User: The target is ejaculatory bulb-specific protein 3-like, from Apocrita.

Target sequence: MKIVLSLTILCIGLRAISSAEFYSTVFDTIDVDTILSNKRLTDQYIACLLDQGVCTADGRGLRRLLPEAIATLCEKCTTIQKRNARKVLRYIKERRPEVWDLFVQKYDPTGQYMQNFEYFISGVDDSSSYY

Starting binder: NEELFQMLTEDAKEIVRILLKMRPELSLEERQGNARAIMHIYAKEFFSAQGIDADDEDLPEEIKAEVRAKKKEMLKELLKVLQ

Predicted complex (target, then binder):
């Protein structure tokens, strides 16, 4: 009886662990440097993510996962995806503050994730961060 | 005006070329979908410069027909980039 109960608890725990998955590695291949170096292309992605324009295939995928990624501090992101997200967030916050305000309005209107953003951008929780 | 339309169409073609180079593994269907997304942004800009919201459901049918025709014309040019 105790052994059977212990095995049942272990199986429940393994199922919970196995339900955790990372976002598709297709998002690892998005070339954010190319996007950010071209203002027209950057503006197209921004419009997509703000629901102000029609999305490319990559833009639709990013828009779908953003609410969860923000709420979980990119918990399901690969190391490459976290690095790319930090690069984009730093660019927008520093170079495009008007866009930053619109993103916050749409994806974090209560401001409840703002301290998480600062921690995430710092890269302290990622040994393979920018450096 | 026609000069503005051609200028915007050429800018849109350059964006389509950038997307092709960035993701060469995409299927033809995905590449065509990307061209449509770029066309919608640039067509909206073309009509906005004339004081027309291309997405306005209350536009007169004559104007809606012109919007559809210009979108089709621009998309045709963008799809040539994929050939």
């Amino acid at each position: 009886m105790k052994i059977v109960l212990s095995l049942t608890i272990l199986c429940i725990g393994l199922r919970a662990i196995s339900s955790a998955e990372f976002y598709s590695t297709v998002f690892d291949t998005i070339d954010v440097d190319t996007i950010l170096s071209n203002k027209r292309l950057t503006d197209q992605y921004i419009a997509c993510l703000l629901d102000q324009g029609v999305c490319t295939a990559d833009g639709r995928g990013l828009r779908r996962l953003l609410p969860e990624a923000i709420a979980t501090l990119c918990e399901k992101c690969t190391t490459i995806q976290k690095r790319n997200a930090r690069k984009v967030l730093r660019y927008i916050k520093e170079r495009r503050p008007e866009v930053w305000d619109l993103f916050v309005q749409k994806y974090d209107p209560t401001g409840q994730y703002m301290q998480n953003f600062e921690y995430f951008i710092s890269g302290v929780d990622d040994s393979s961060s920018y450096y | 005006n026609e000069e503005l339309f051609q200028m915007l169409t050429e800018d849109a073609k350059e964006i389509v070329r950038i997307l092709l180079k960035m993701r060469p593994e995409l299927s033809l269907e995905e590449r065509q979908g990307n061209a449509r997304a770029i066309m919608h942004i640039y067509a909206k800009e073309f009509f906005s410069a004339q004081g027309i919201d291309a997405d306005d459901e209350d536009l007169p049918e004559e104007i809606k027909a012109e919007v559809r025709a210009k979108k089709k014309e621009m998309l045709k040019e963008l799809l040539k980039v994929l050939q």

Model: The structures and outcomes here are all computed predictions, with no binding measurements behind them.

User: What happens to binding in the A37→H variant?

Model: It likely drops sharply. In the binder's second helix, A37 rests against the target's V54, C55 and T56. With histidine there, no reliable complex is predicted, which suggests that this close fit leaves no room for a ring. The starting design remains the current lead.

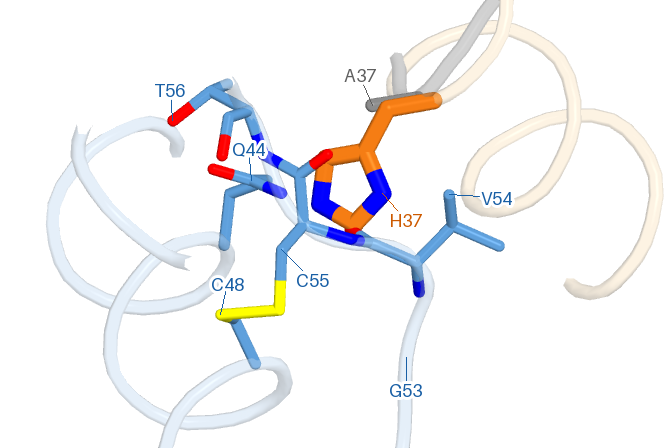
A37→H overlaid on the earlier pose near target V54, C55 and T56, with the old side chain gray, the new one orange and target residues blue. Dashes in these pictures mark polar contacts in a single prediction; the description keeps to bonds found in a majority of the models.

User: Consider S27→P. Does it raise, lower, or preserve binding?

Model: It is predicted to raise it. Neither residue at this loop position keeps a steady contact with the target, and binder A37 loses its contact with target C55, so the contacts don't explain the gain. Proline restricts the backbone and may steady the loop leading into the second helix. This becomes the current lead.

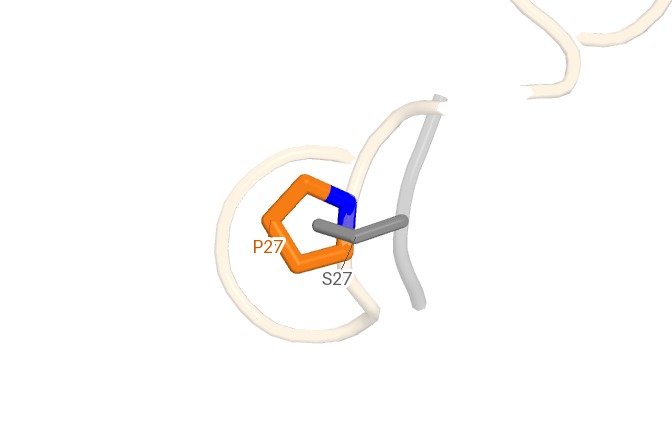
S27→P, with no target residue near enough to be drawn.

User: True or false: M22→Y strengthens binding.

Model: False; predicted binding gets much weaker. M22, in the binder's first helix, lies against the target's D31 and I35, while the tyrosine variant has no dependable placement. A flexible methionine may follow this surface in a way that a rigid ring cannot.

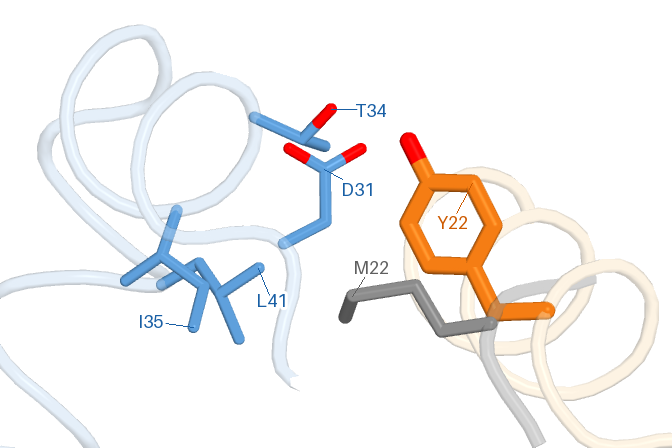
M22→Y overlaid on the earlier pose, beside target D31, T34 and I35.

User: What does E30→Y do to binding?

Model: It likely goes down. E30, in the binder's second helix, forms a salt bridge with the target's R60. Tyrosine gives that up and leans on the target's A57 instead. A large aromatic group may be a poor substitute for a flexible polar side chain here. The current lead keeps E30.

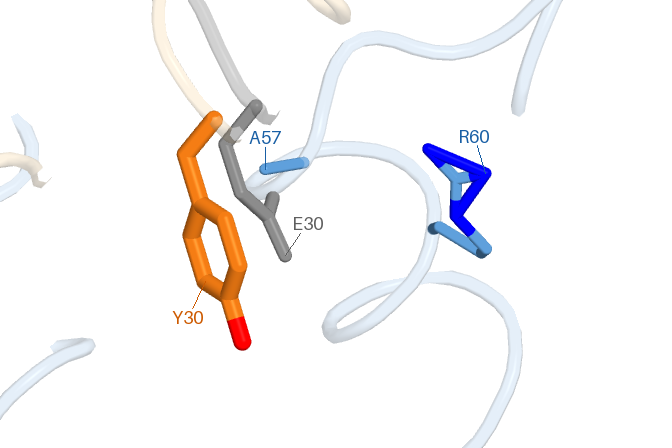
E30→Y beside target A57 and R60.

User: Consider L8→F + L19→N. Is binding raised, lowered, or preserved?

Model: Greatly lowered, in the prediction. Both sit in the binder's first helix, where L8 grazes the target's R40 and L19 packs against its L41. No convincing complex forms after the swaps. Asparagine would put a polar group against a greasy leucine, but the added bulk of F8 could also be responsible.

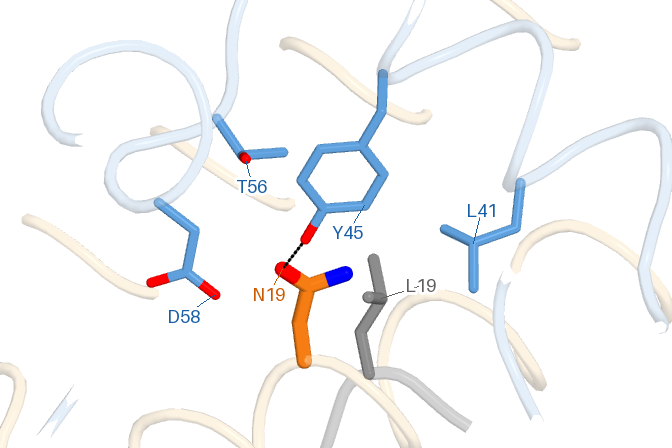
L19→N near target L41, Y45, T56 and D58.

User: True or false: R23→D + G33→E improves binding.

Model: False; binding is expected to weaken greatly. The binder's loop residue R23 makes a salt bridge with target D58, while G33 in the second helix has no lasting target contact. The variant cannot be placed reliably. One swap reverses a charge and the other adds a charged side chain where there was none, and this design cannot separate their effects.

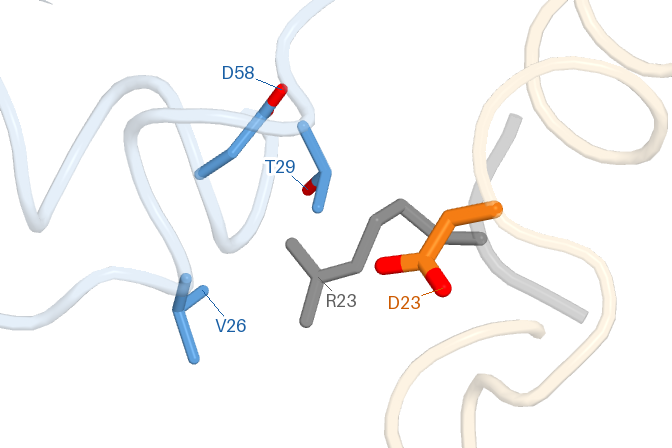
R23→D near target V26, T29 and D58.

User: What happens to binding with L19→W?

Model: It likely falls steeply. The binder's leucine meets the target's L41, and tryptophan leaves no trustworthy bound arrangement. Both side chains are hydrophobic, so the likely problem is size: the double ring may be too large for this spot.

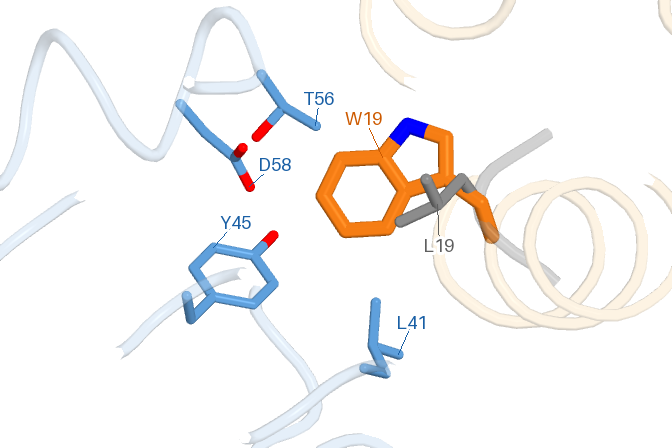
L19→W among target L41, Y45, T56 and D58.

User: Consider I15→Y + I41→L. Does the pair raise, lower, or preserve binding?

Model: It lowers predicted binding by a wide margin. I15 in the binder's first helix touches target L41, and I41 in its second helix touches target Q44. The variant has no settled position on the target. Tyrosine is the bigger chemical change and may crowd the interface, though neither swap is isolated.

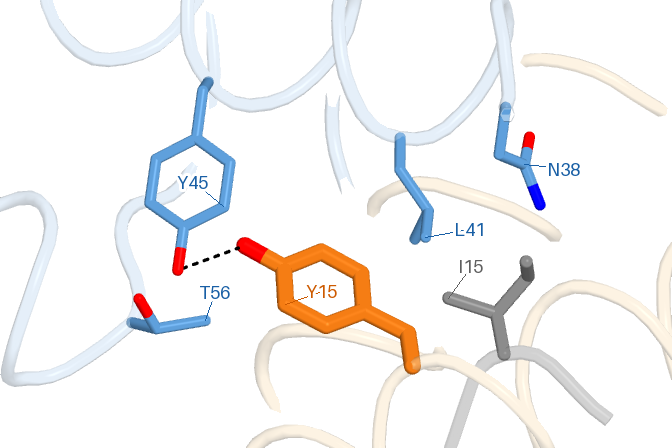
I15→Y near target N38, L41, Y45 and T56.

User: True or false: M22→A + E45→I strengthens binding.

Model: False; modelled binding gets much weaker. Binder M22 covers the target's D31 and I35, and E45 in the second helix forms a salt bridge with the target's R40. No reliable complex remains. Alanine has little reach and isoleucine has no charge, so either loss, or both, could account for it.

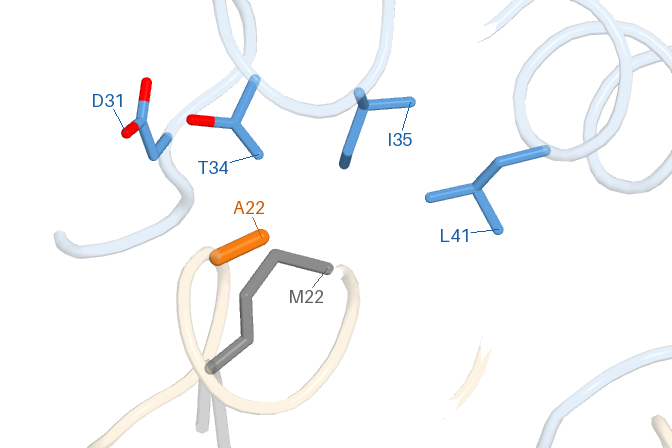
M22→A beside target D31, T34 and I35.

User: What happens to binding in the R23→D + I41→T variant?

Model: It likely goes up. Binder T41 keeps isoleucine's packing against target Q44 and adds a hydrogen bond to it, as its hydroxyl allows. D23 gives up the salt bridge to target D58 and has no steady contact. Elsewhere, binder L19 picks up target T56 as A37 loses it, and binder E30 settles against target A57.

The hydrogen bond may help, but neither swap can take sole credit. The salt bridge from R23 appears dispensable, which casts suspicion on G33→E in the earlier pair. This is now the current lead.

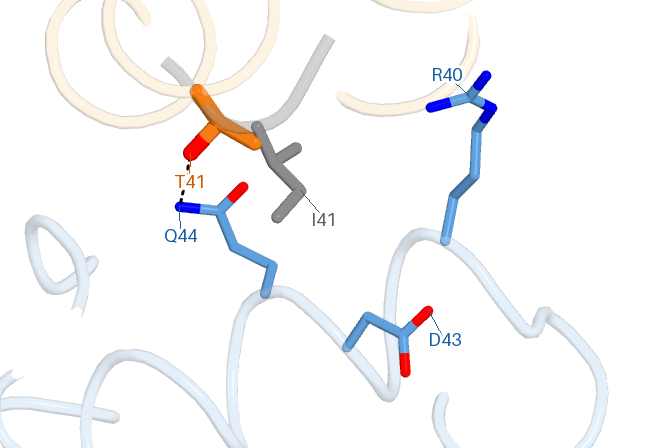
I41→T beside target R40, D43 and Q44.

User: Consider E30→N + E45→W. Does binding rise, fall, or hold?

Model: It is predicted to fall sharply. In the current lead, E30 rests on target A57 and E45 pairs with target R40. The variant yields no credible complex. This is another pair that removes the acid at binder position 45, hinting that its salt bridge matters, although asparagine or the bulk of tryptophan could also contribute.

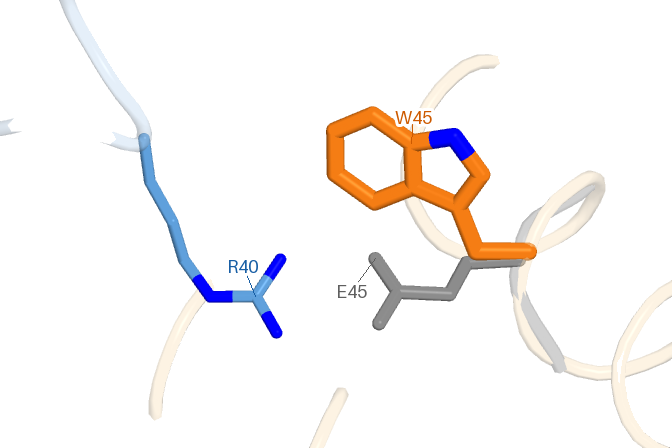
E45→W overlaid on the earlier pose, next to target R40.

User: True or false: N34→T + I38→H improves binding.

Model: False; computed binding is far weaker. In the binder's second helix, N34 packs against target T56 and hydrogen-bonds to the backbone of A57, while I38 contacts target Q44. The variant finds no dependable fit. Threonine may be too short for that hydrogen bond, or histidine may fit poorly in isoleucine's place.

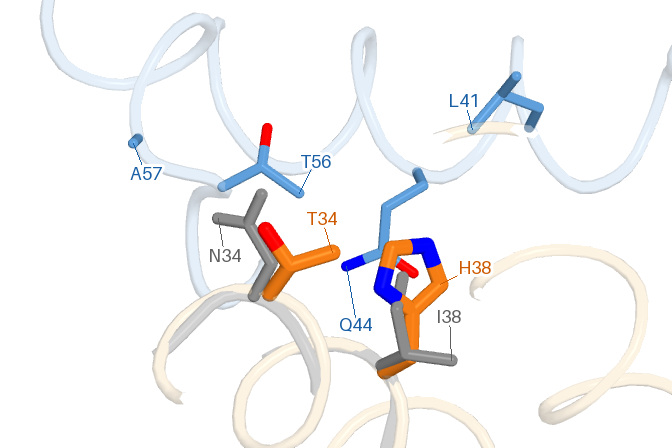
N34→T + I38→H overlaid on the earlier pose, near target L41, Q44, T56 and A57.

User: What does T41→F + S48→G do to binding?

Model: It likely goes up. Binder F41 gives up threonine's hydrogen bond but spreads across the target's R40, D43 and Q44. Position 48, also in the second helix, makes no steady target contact before or after. Binder A37 regains target T56, while L19 loosens from target L41 and T56.

A flat ring can lie along the carbon portions of polar side chains, so broader packing is a plausible explanation, though G48 may contribute indirectly. This becomes the current lead.

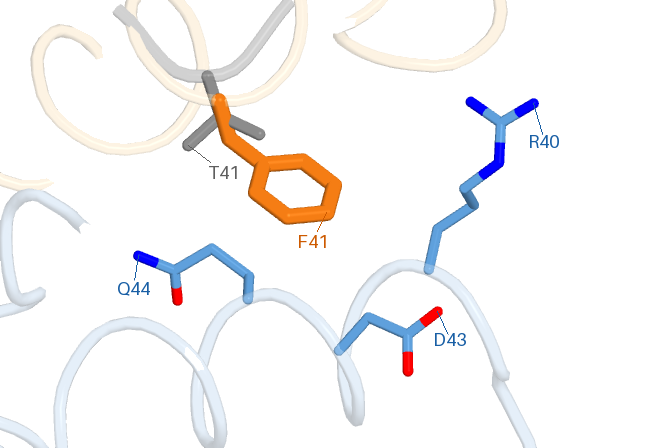
T41→F beside target R40, D43 and Q44.

User: Consider E30→Q. Does it raise, lower, or preserve binding?

Model: It roughly preserves predicted binding. Binder E30 pairs with target R60 in the current lead, whereas glutamine only brushes target A57, and binder L19 regains its packing on target L41. The salt bridge thus seems optional, so tyrosine's earlier cost may have come from its shape more than from the lost charge. The current lead is unchanged.

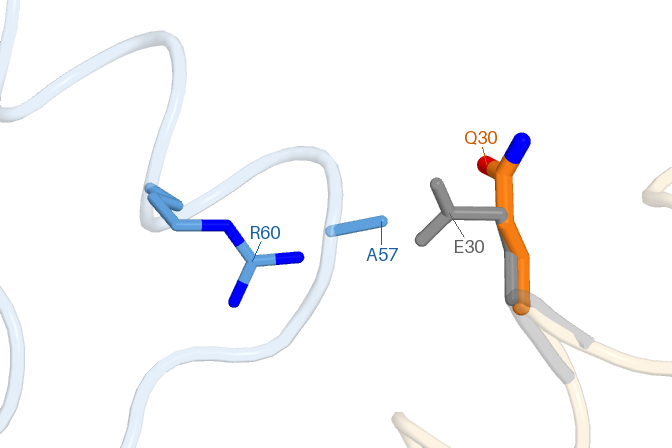
E30→Q beside target A57 and R60.

User: True or false: L19→F + A37→R strengthens binding.

Model: False; binding is predicted to get much weaker. Binder L19 lightly touches the target's L41, Y45 and T56, and A37 sits against its V54 and T56. No reliable complex is found. Both positions fared badly with larger residues in single swaps, so crowding at either is plausible.

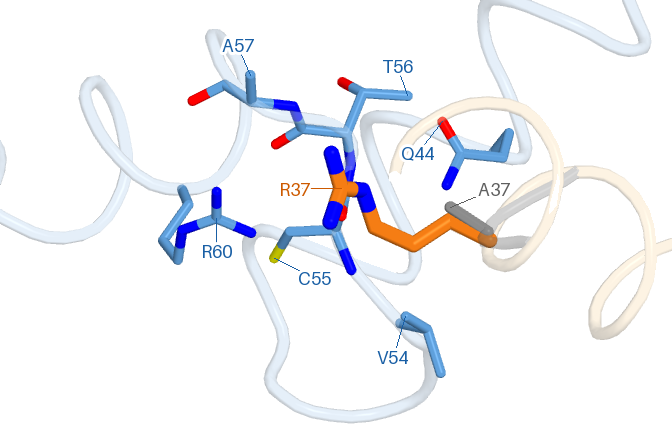
A37→R overlaid on the earlier pose, near target V54, C55, T56 and R60.

User: What happens to binding with I18→K + I38→Y?

Model: It likely drops a long way. I18 in the binder's first helix skims the target's T34, N38 and L41, and I38 packs against its Q44. The variant has no convincing placement. Lysine brings charge toward a partly greasy patch and tyrosine adds bulk, but their shares of the loss are unknown.

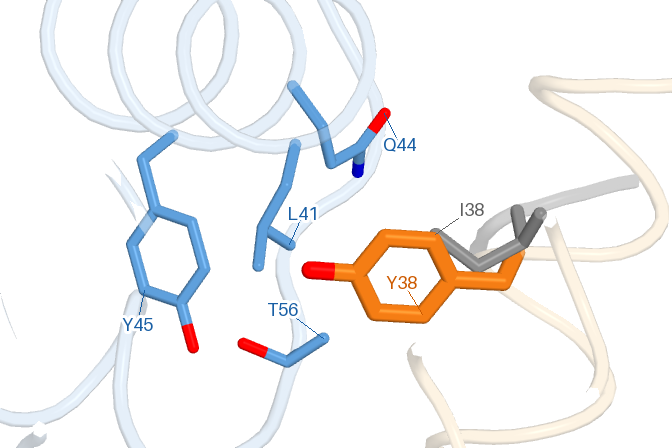
I38→Y near target L41, Q44, Y45 and T56.

User: Consider N34→H + H40→I. Is binding raised, lowered, or preserved?

Model: Lowered substantially, according to the prediction. Binder N34 contacts target T56 and hydrogen-bonds to the A57 backbone, while H40, further along the second helix, rests on target V54. The variant cannot be positioned with confidence. Histidine may not reproduce asparagine's hydrogen-bond geometry, though the swap at 40 could matter too.

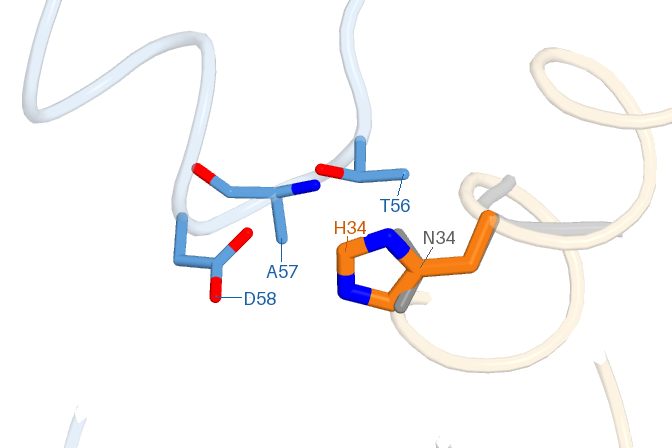
N34→H overlaid on the earlier pose, near target T56, A57 and D58.

User: True or false: F41→E improves binding.

Model: False; expected binding falls sharply. The binder's ring covers target R40, D43 and Q44, and glutamate leaves no reliable complex. Although it could in principle pair with R40, it also brings a negative charge near D43. Since isoleucine, threonine and phenylalanine are all accommodated, this site seems to prefer an uncharged side chain.

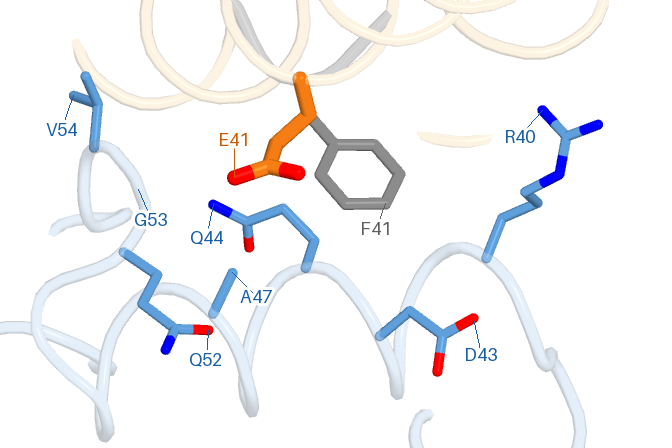
F41→E overlaid on the earlier pose, near target R40, D43 and Q44.

User: What happens to binding in the I15→K + F41→L variant?

Model: It likely goes down by a lot, and the binder adopts a different pose. Binder I15 touched target L41. K15 packs against the target's L41, Y45 and T56, hydrogen-bonds to Q44, Y45 and T56, and forms a salt bridge with D58. Binder position 41 leaves the target's R40, D43 and Q44 for D31, I35 and Y45.

These new contacts belong to a rearranged complex, so they do not simply add to the old interface. Either swap could drive the shift, and the current lead stands.

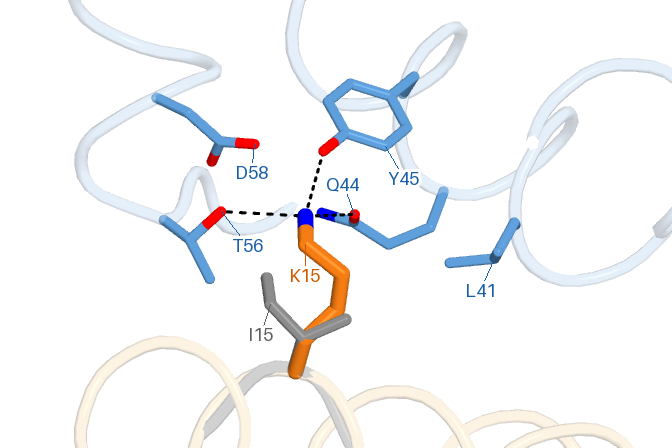
I15→K with the old binder overlaid on the new pose, near target L41, Q44, Y45, T56 and D58.

User: Which design is best overall, and what does this target want from a binder?

Model: The best carries R23→D + S27→P + I41→F + S48→G relative to the start. It is predicted to bind far better than the starting design, with a confidently modelled interface.

Final binder: NEELFQMLTEDAKEIVRILLKMDPELPLEERQGNARAIMHFYAKEFFGAQGIDADDEDLPEEIKAEVRAKKKEMLKELLKVLQ

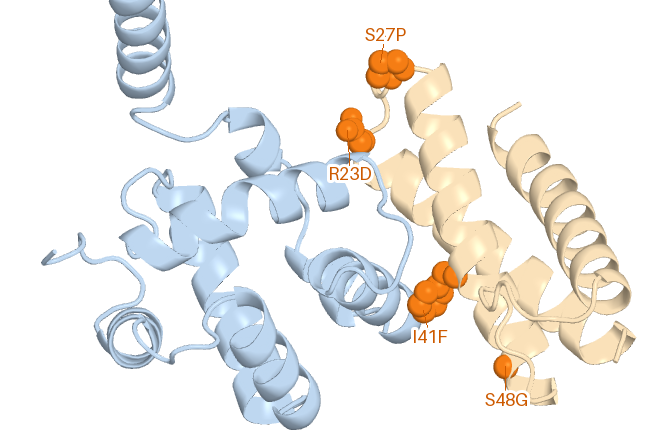
The whole final complex, with the target pale blue, the binder pale orange and side chains that differ from the start as orange spheres.

The predictions favor moderately sized hydrophobic residues on the binder's first helix: I15 against target L41, leucine at 19, and flexible M22 across target D31, T34 and I35. On the second helix, they favor small A37 against target V54 and T56, N34 hydrogen-bonding to the target's A57 backbone, I38 on target Q44, and H40 on target V54. Binder position 41 suits an uncharged residue, with phenylalanine spanning target R40, D43 and Q44 in the best design. Target R40 also receives packing from binder Y42 and salt bridges from D11 and E45.

Support is firmest at binder positions 19, 22, 37 and 41, which have single swaps; the other interface preferences rest on paired swaps or contacts alone. The salt bridges from binder positions 23 and 30 appear optional, and proline is favored in the loop at 27. The predictions argue against bulky rings at 19, 22, 30 and 37, a negative charge at 41 and, more tentatively, replacing I15, N34, I38 or E45.